# Interface changes in a minibinder against a nucleotidyl transferase domain protein

The target is a polymerase nucleotidyl transferase domain-containing protein from unclassified Eubacteriales.

Target sequence: MDKKNIFEEINKLVNKIKQQFITEDIILFGSYAHGNPTENSDIDLCIIIGKNNLRKIEILKEIRRSLIKITTKSIDILVYDKDEFMERSALKSTFEYKIKNEGVKVG

Starting binder sequence: NLEEKKERVIERLVKEVKKGKLSLKDFELTKQVVMEADEEDVKMMMSIKSPEKLIAFLKTLAN

Predicted starting complex, target first:
Amino acid sequence: MDKKNIFEEINKLVNKIKQQFITEDIILFGSYAHGNPTENSDIDLCIIIGKNNLRKIEILKEIRRSLIKITTKSIDILVYDKDEFMERSALKSTFEYKIKNEGVKVG
Amino acid sequence: NLEEKKERVIERLVKEVKKGKLSLKDFELTKQVVMEADEEDVKMMMSIKSPEKLIAFLKTLAN
């Protein structure tokens, strides 16, 4: 897949997420962020959600349900509160550190 | 069935404990998330191939 086409698709996904929820940040991570994707690679998105009253699992389900309508690719979603992400990504041994330092801000 | 799917996810977590990549405390937290999950949630968990990503996913839900 052409890199320009995938980022256009990712921008569509980002716009859809922002229509549903207030977000502090959206970070693309994994193979599409590092430039080694295959045709079967997941789109990996880390969403730092703004203030809301929903449980994370409810937010996750709503986002996943809306995104499968606009892309055929597999999408993996992680949802964090801002303080949670800041705390965990400050620790070099965590997965969140890798997302913060290796990921690409897309929204 | 749902219970079999939960057991498969839990077995993946046990493997990470044995590798020293998941603490016993975090195992108990993530296991509880799996035990309480419905079928839609477990299908999401099973679709996550990376152990690191799966653990991160489960830990965000345990808060």

All structures and binding outcomes described here come from computation, and none is an experimental measurement.

## Variant 1

The binder changes Lys43Glu, Lys49Arg and Phe57Trp are predicted to impair binding severely relative to the starting design. In that design, Phe57 on helix 4 rests against target Leu60 and Leu78, while Lys43 on helix 3 and Lys49 in the following loop have no stable partner. The variant cannot be placed reliably on the target, so its contacts offer no explanation.

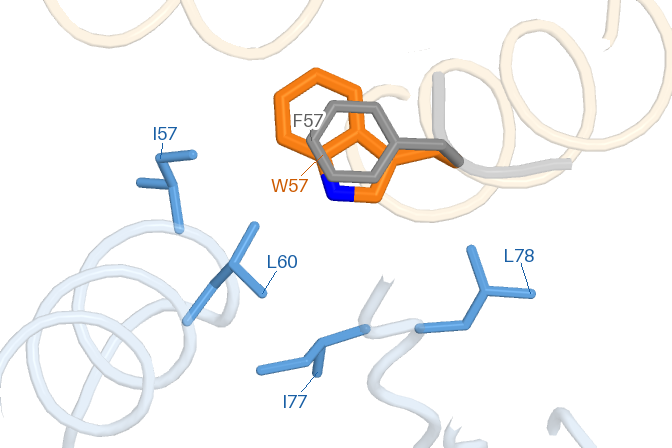
Phe57Trp beside target Ile57, Leu60, Ile77 and Leu78, with the old side chain in gray, the new one in orange and target residues in blue. These views use one predicted model apiece and draw its polar contacts as dashes; the text counts only contacts that most of the models share.

## Variant 2

With Glu52Asp, Phe57Ile and Leu61Phe, all on binder helix 4, predicted binding is reduced. The shorter Asp52 still meets target Phe95 but loses the salt bridge to target Lys98. Ile57 keeps target Leu78, and Phe61 keeps target Lys56 and Ile57, yet both give up target Leu60, which plausibly leaves this hydrophobic patch less well covered. Binder Thr60 also loses its backbone hydrogen bond to target Lys56, and the salt bridge to target Lys61 passes from binder Asp38 to Glu40.

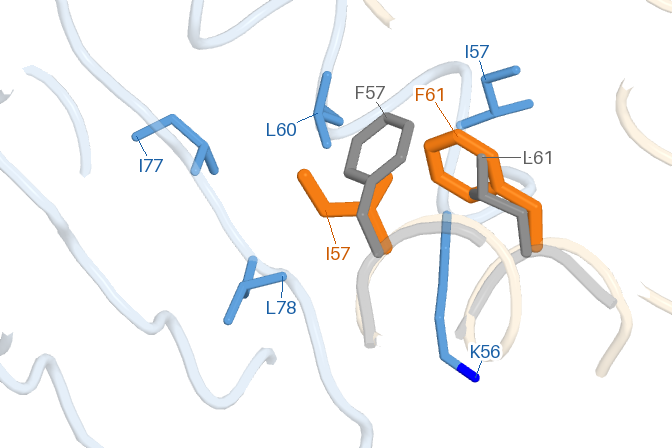
Leu61Phe and Phe57Ile near target Lys56, Ile57, Leu60 and Leu78.

## Variant 3

Combining Asp38Gln, Glu40His and Glu52Arg is computed to be highly unfavorable. In the starting design, these binder acids pair with target Lys61, Arg65 and Lys98, respectively. No dependable binding mode emerges for the variant, possibly because it removes negative charge, and at position 52 reverses it, opposite basic side chains.

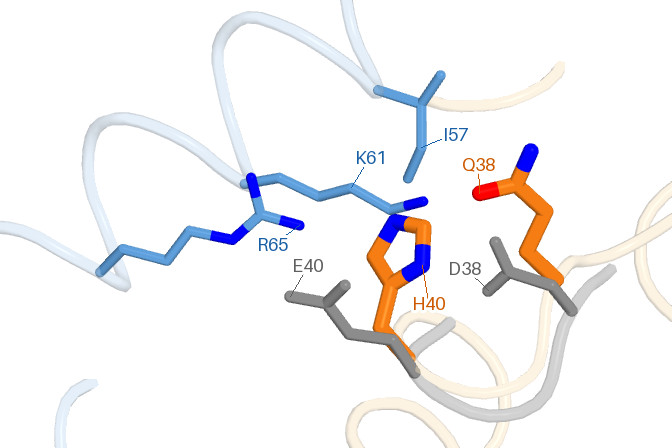
Glu40His and Asp38Gln, overlaid on the earlier design's pose, with target Ile57, Lys61 and Arg65.

## Variant 4

The variant carrying Glu40Asn, Asp41Glu and Ala56Glu is expected to be a much weaker binder, and the starting design remains the running best. Its position on the target is uncertain. Asn40 lacks the charge that paired with target Arg65, and Glu56 puts a carboxylate where a methyl group met target Phe95. Either could be costly, whereas Glu41 preserves the charge facing target Lys61.

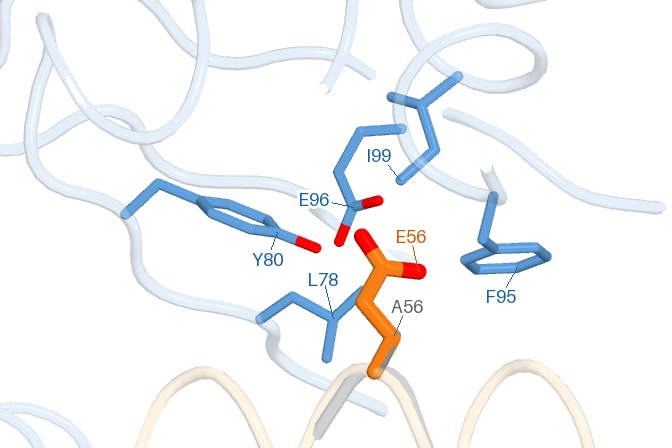
Ala56Glu, overlaid on the earlier design's pose, with target Leu78, Tyr80, Phe95 and Glu96.

## Variant 5

Together, Asp41Glu, Ser47Ala and Phe57Trp are predicted to improve binding greatly, and this variant becomes the running best. Trp57 retains the phenylalanine's contacts with target Leu60 and Leu78, reaches target Ile57 and forms a hydrogen bond to the backbone of target Ile77. An indole suits such a site, offering both a broad nonpolar face and an NH donor.

On helix 3, the longer Glu41 keeps its contact with target Ile57 and its salt bridge to target Lys61, and now also lies against that lysine. Ala47, like the serine before it, only grazes the target. No single change can be credited, and the presence of Trp57 in variant 1 and Glu41 in variant 4 suggests that the accompanying changes matter.

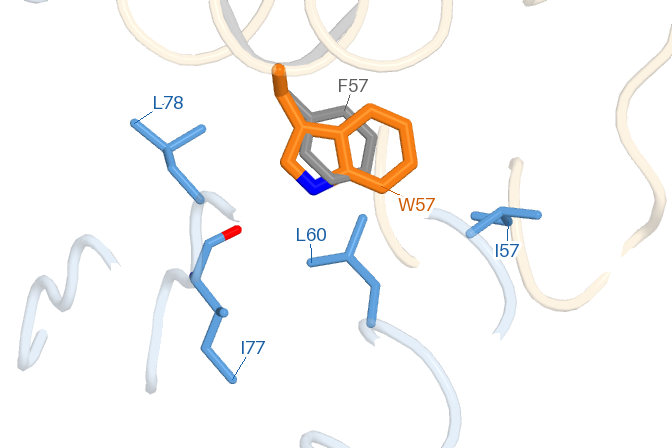
Phe57Trp with target Ile57, Leu60, Ile77 and Leu78.

## Variant 6

Applied to the new running best, Glu40Asp, Glu52Arg and Lys53Arg are expected to hurt binding badly. Binder Lys53 bridges to target Asp42, Asp44 and Asp76 while touching target Phe29 and Phe95, and a bulkier guanidinium may fit this site poorly. Arg52 could repel target Lys98, and Asp40 may fall short of target Arg65. Without a reliable model of the complex, these remain conjectures.

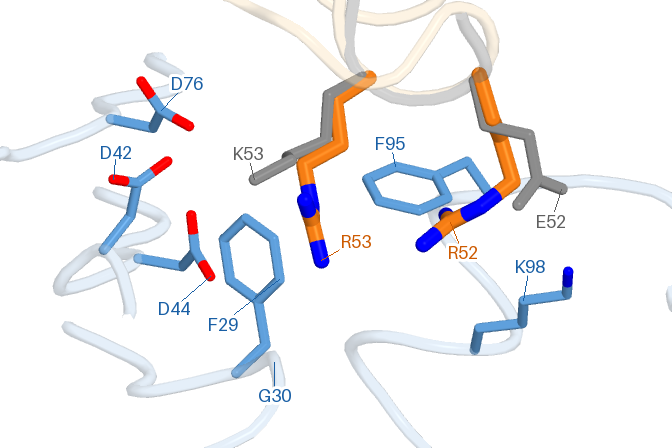
Lys53Arg and Glu52Arg, overlaid on the earlier design's pose, with target Asp42, Asp44, Asp76, Phe95 and Lys98.

## Variant 7

Predicted binding is sharply reduced by Asp38Glu, Glu40Gln and Glu52Ser. The variant adopts no well-defined orientation on the target. Glu38 keeps a negative charge, but Gln40 and Ser52 cannot form the former salt bridges to target Arg65 and Lys98, which suggests that polarity alone is a poor substitute for charge at one or both sites.

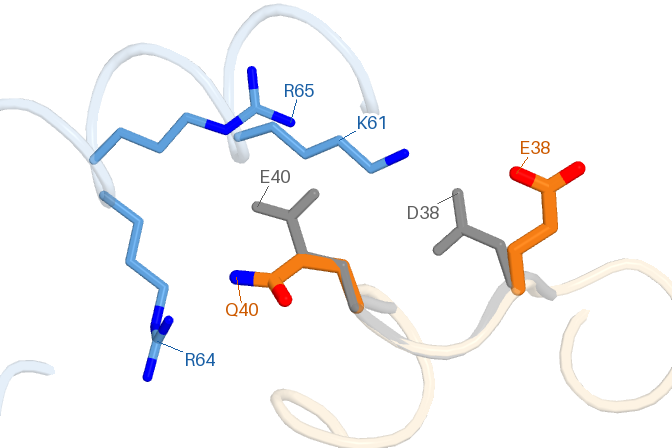
Glu40Gln and Asp38Glu, overlaid on the earlier design's pose, with target Lys61, Arg64 and Arg65.

## Variant 8

The set Glu41Asp, Trp57Val and Lys59Glu is computed to be strongly unfavorable. Val57 touches only target Leu78, giving up target Ile57, Leu60 and the hydrogen bond to Ile77. Since Asp41 keeps the glutamate's partners and Glu59 turns a like-charge approach to target Arg88 into a salt bridge, the missing indole is the likeliest cause. Elsewhere, binder Met44 and Ala56 gain nonpolar contacts, but Lys53 leaves target Phe29 and Thr60 loses its hydrogen bond to target Lys56.

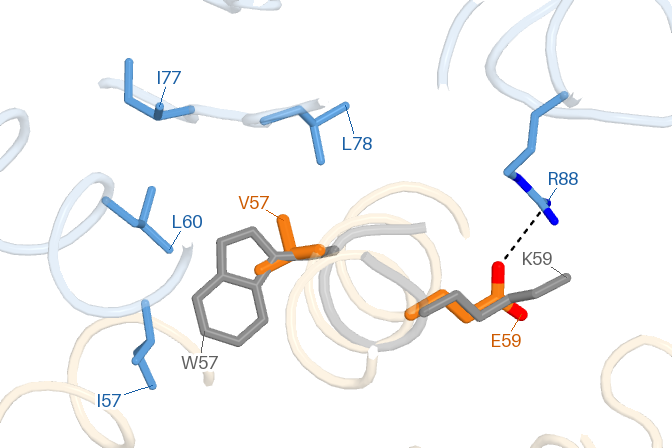
Trp57Val and Lys59Glu with target Ile57, Leu60, Ile77, Leu78 and Arg88.

## Variant 9

Glu40Ile, Lys59Leu and Leu61Arg give a variant that is expected to be a far weaker binder. Its bound arrangement is unresolved. In the running best, Leu61 sits against target Lys56, Ile57 and Leu60, so an arginine would bring positive charge to a largely nonpolar site beside a lysine. Ile40 also forfeits the pairing with target Arg65. These costs may outweigh any relief from removing the charge of Lys59 near target Arg88.

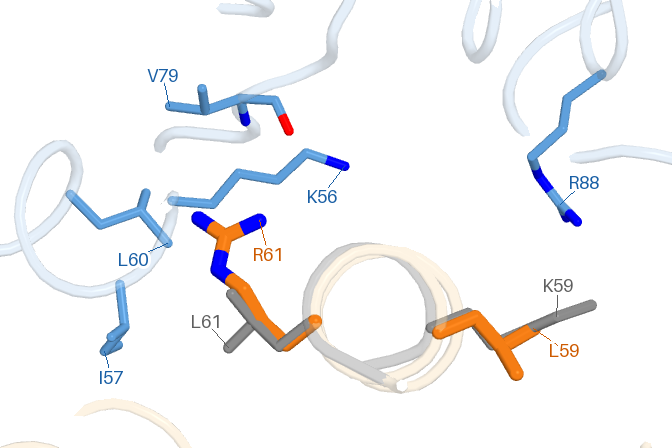
Leu61Arg and Lys59Leu, overlaid on the earlier design's pose, with target Lys56, Ile57, Leu60 and Arg88.

## Variant 10

Asp38Leu, Ala56Thr and Lys59Arg are predicted to impair binding substantially. Leu38, in the loop before helix 3, only brushes target Lys61, where the aspartate made a salt bridge. Arg59 comes into contact with target Arg88, holding like charges together, and binder Lys53 loses target Phe29 and Asp42. Thr56 adds target Leu78 to its contact with Phe95, apparently too little to offset the poorer electrostatics.

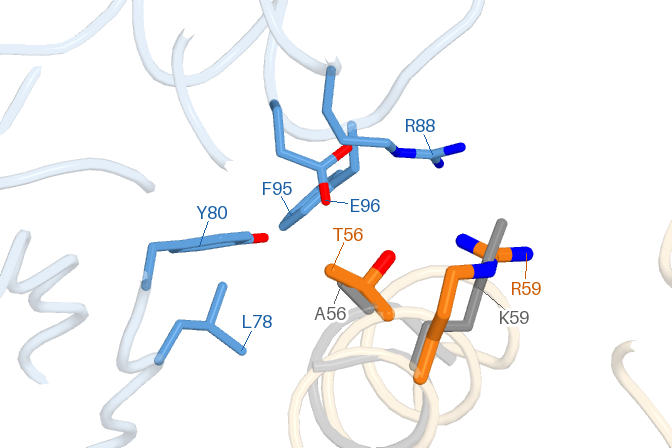
Ala56Thr and Lys59Arg with target Leu78, Tyr80, Arg88 and Phe95.

## Variant 11

Introducing Asp38Tyr, Glu52Tyr and Thr60Ala is expected to hurt binding considerably. The variant has no trustworthy placement, so only the old contacts give clues. The tyrosines cannot replace the salt bridges to target Lys61 and Lys98, and Ala60 offers less surface where the threonine met target Tyr80.

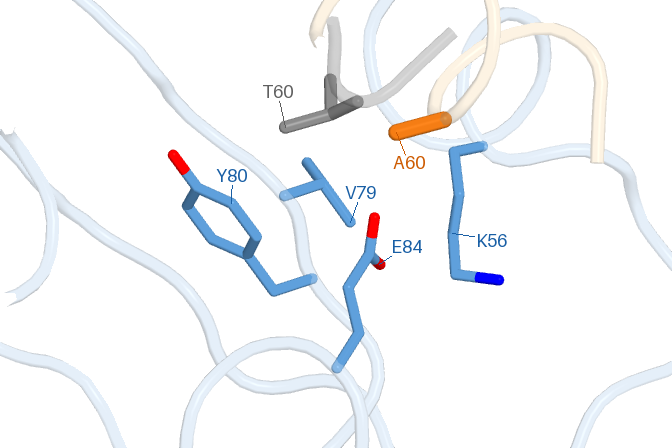
Thr60Ala with target Lys56, Val79, Tyr80 and Glu84.

## Variant 12

With Lys43Glu, Lys49Arg and Thr60Met, predicted binding is improved, and all three changes pass into the running best. Met60 on helix 4 keeps the backbone hydrogen bond to target Lys56 and the contact with target Tyr80, and its long, flexible side chain now also lies against target Lys56, Leu60, Leu78 and Val79. Arg49 engages a previously idle loop position, forming a salt bridge with target Asp42 and a hydrogen bond to the backbone of target Asn40.

Glu43 only skims target Arg64, although binder Glu40 gains a salt bridge to it. Binder Met44 gains target Leu60, and Lys53 trades contact with target Phe29 for closer packing against target Asp44. Met60 and Arg49 are plausible sources of the gain, but neither is tested alone.

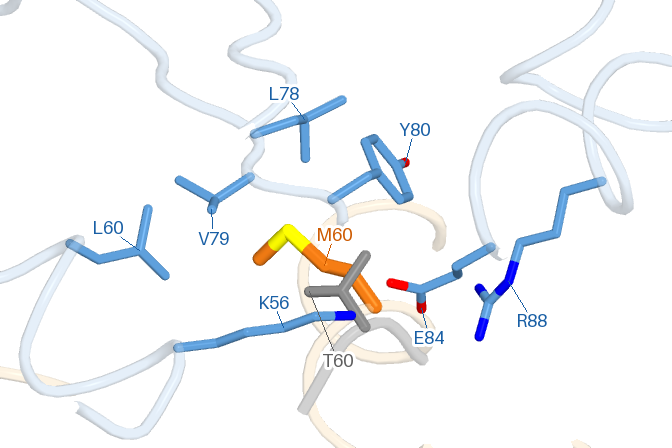
Thr60Met with target Lys56, Leu60, Leu78, Val79 and Tyr80.

## Variant 13

Against this running best, Met44Asn, Lys53Ile and Leu61Gln are computed to be very unfavorable. No convincing complex is obtained. Met44 on helix 3 and Leu61 on helix 4 both cover target Leu60, and polar amides would probably shield that nonpolar surface poorly. Ile53 also lacks the charge that paired with target Asp42, Asp44 and Asp76, though its share of the loss is unknown.

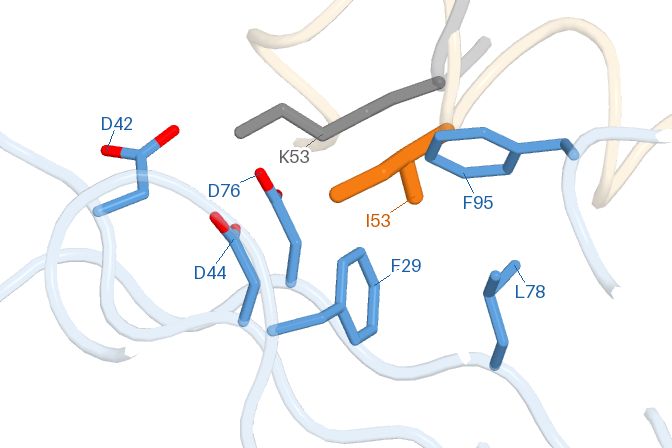
Lys53Ile with target Phe29, Asp42, Asp44, Asp76 and Phe95.

## Variant 14

A much weaker binder is expected from Glu40Arg, Arg49Ala and Leu61Gln. The binding geometry is too uncertain to read, but repulsion is a reasonable suspect, since Arg40 replaces an acid paired with target Arg64 and Arg65. Ala49 also removes the side chain that held target Asn40 and Asp42, and Gln61 again puts an amide at a hydrophobic contact.

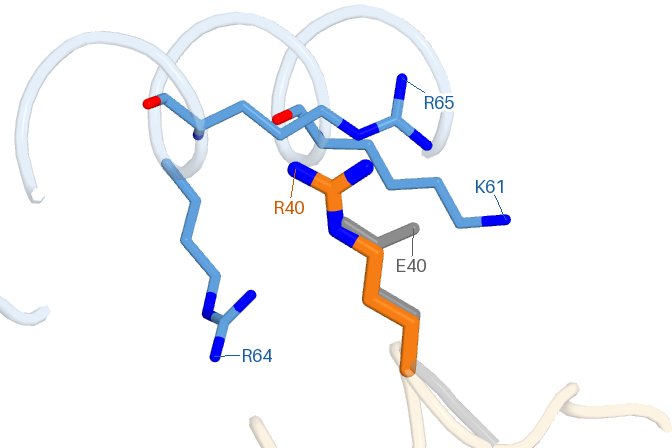
Glu40Arg, overlaid on the earlier design's pose, with target Lys61, Arg64 and Arg65.

## Variant 15

Asp38Trp, Arg49Lys and Ala56Gly are predicted to impair binding heavily. The variant settles into no clear binding mode. Trp38 cannot form the salt bridge to target Lys61, while Gly56 removes the methyl group facing target Phe95 and may loosen helix 4. Lys49 seems the mildest change, as it preserves the charge opposite target Asp42.

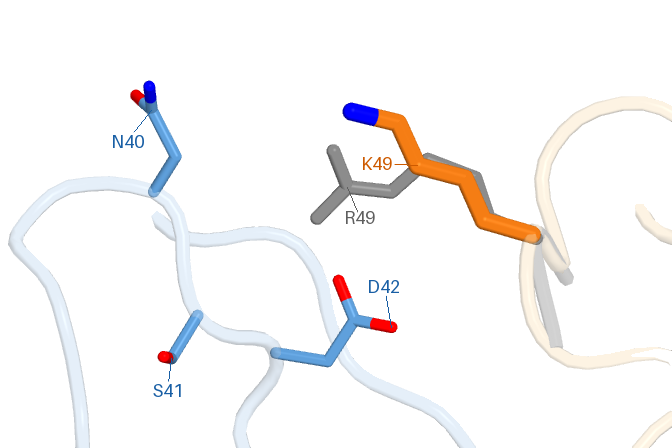
Arg49Lys, overlaid on the earlier design's pose, with target Asn40, Ser41 and Asp42.

## Variant 16

Predicted binding is greatly reduced with Glu41Gln, Arg49Ile and Asn63Ile. Gln41 still lies against target Ile57 and Lys61 but makes no salt bridge, and Ile49 lets go of target Asn40 and Asp42. The binder's terminal residue 63 remains marginal beside target Arg88. Binder Glu40 also loses target Arg64 and Lys53 loses target Phe95, while Met44 gains target Lys61. The lost charge pairs probably account for much of the decline.

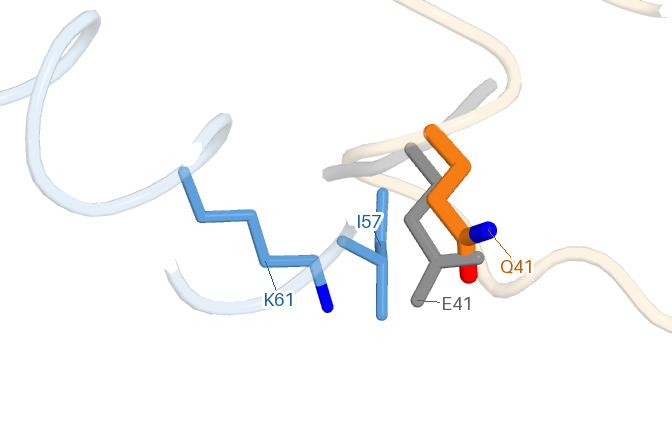
Glu41Gln with target Ile57 and Lys61.

## Variant 17

After Glu43Lys, Arg49Lys and Lys53Leu, predicted binding is essentially unchanged, and the running best is retained. Leu53 gives up the salt bridges to target Asp42, Asp44 and Asp76 but nestles against target Phe29, Asp76, Leu78 and Phe95, so nonpolar packing may compensate for the lost charge. Lys49 keeps the bridge to target Asp42 without the hydrogen bond to Asn40. Lys43 has no lasting partner, binder Glu40 loses target Arg64, and Met44 gains target Lys61.

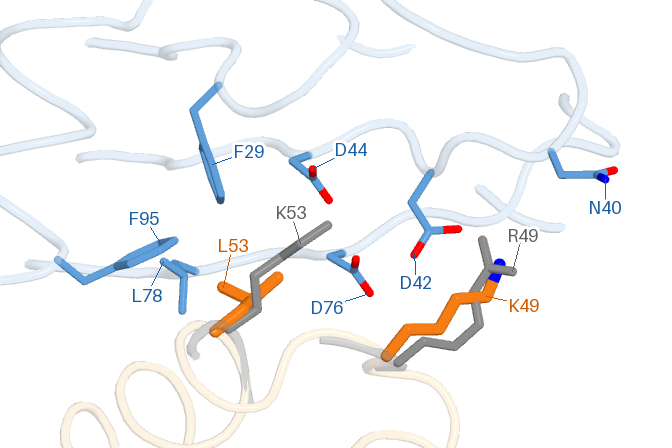
Lys53Leu and Arg49Lys with target Phe29, Asp42, Asp76, Leu78 and Phe95.

## Final design

The best design overall is variant 12, which is expected to be a much stronger binder than the starting design. It carries Asp41Glu, Lys43Glu, Ser47Ala, Lys49Arg, Phe57Trp and Thr60Met.

Final binder sequence: NLEEKKERVIERLVKEVKKGKLSLKDFELTKQVVMEADEEEVEMMMAIRSPEKLIAWLKMLAN

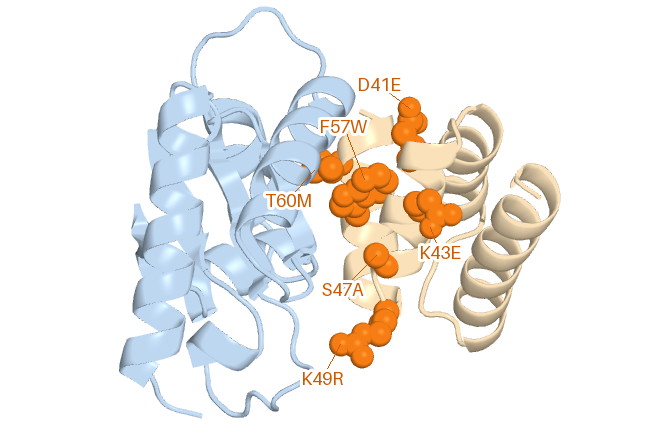
The final complex, with the target in pale blue, the binder in pale orange and side chains that differ from the start as orange spheres.

## What the target wants from a binder

The predictions favor large nonpolar side chains over target Ile57, Leu60, Leu78, Val79 and Tyr80. Binder Trp57, Met60 and Leu61 provide this cover with help from Met44, and the tryptophan adds a hydrogen bond to the target backbone. Nearby, the small binder Ala56 meets target Phe95.

Around this core, they favor complementary charge: acids at binder positions 38, 40 and 41 facing target Lys61, Arg64 and Arg65, a glutamate at 52 reaching target Lys98, and arginine or lysine at 49 for target Asp42. Position 53 appears to accept either a lysine that pairs with the target's aspartates or a leucine that uses the adjacent nonpolar surface.

They disfavor variants that neutralize or reverse those acids, shrink position 57 to an aliphatic residue, or put polar groups at 44 and 61. Because every variant combines several changes, these preferences are inferred from patterns, and the same change can appear in both favorable and unfavorable combinations.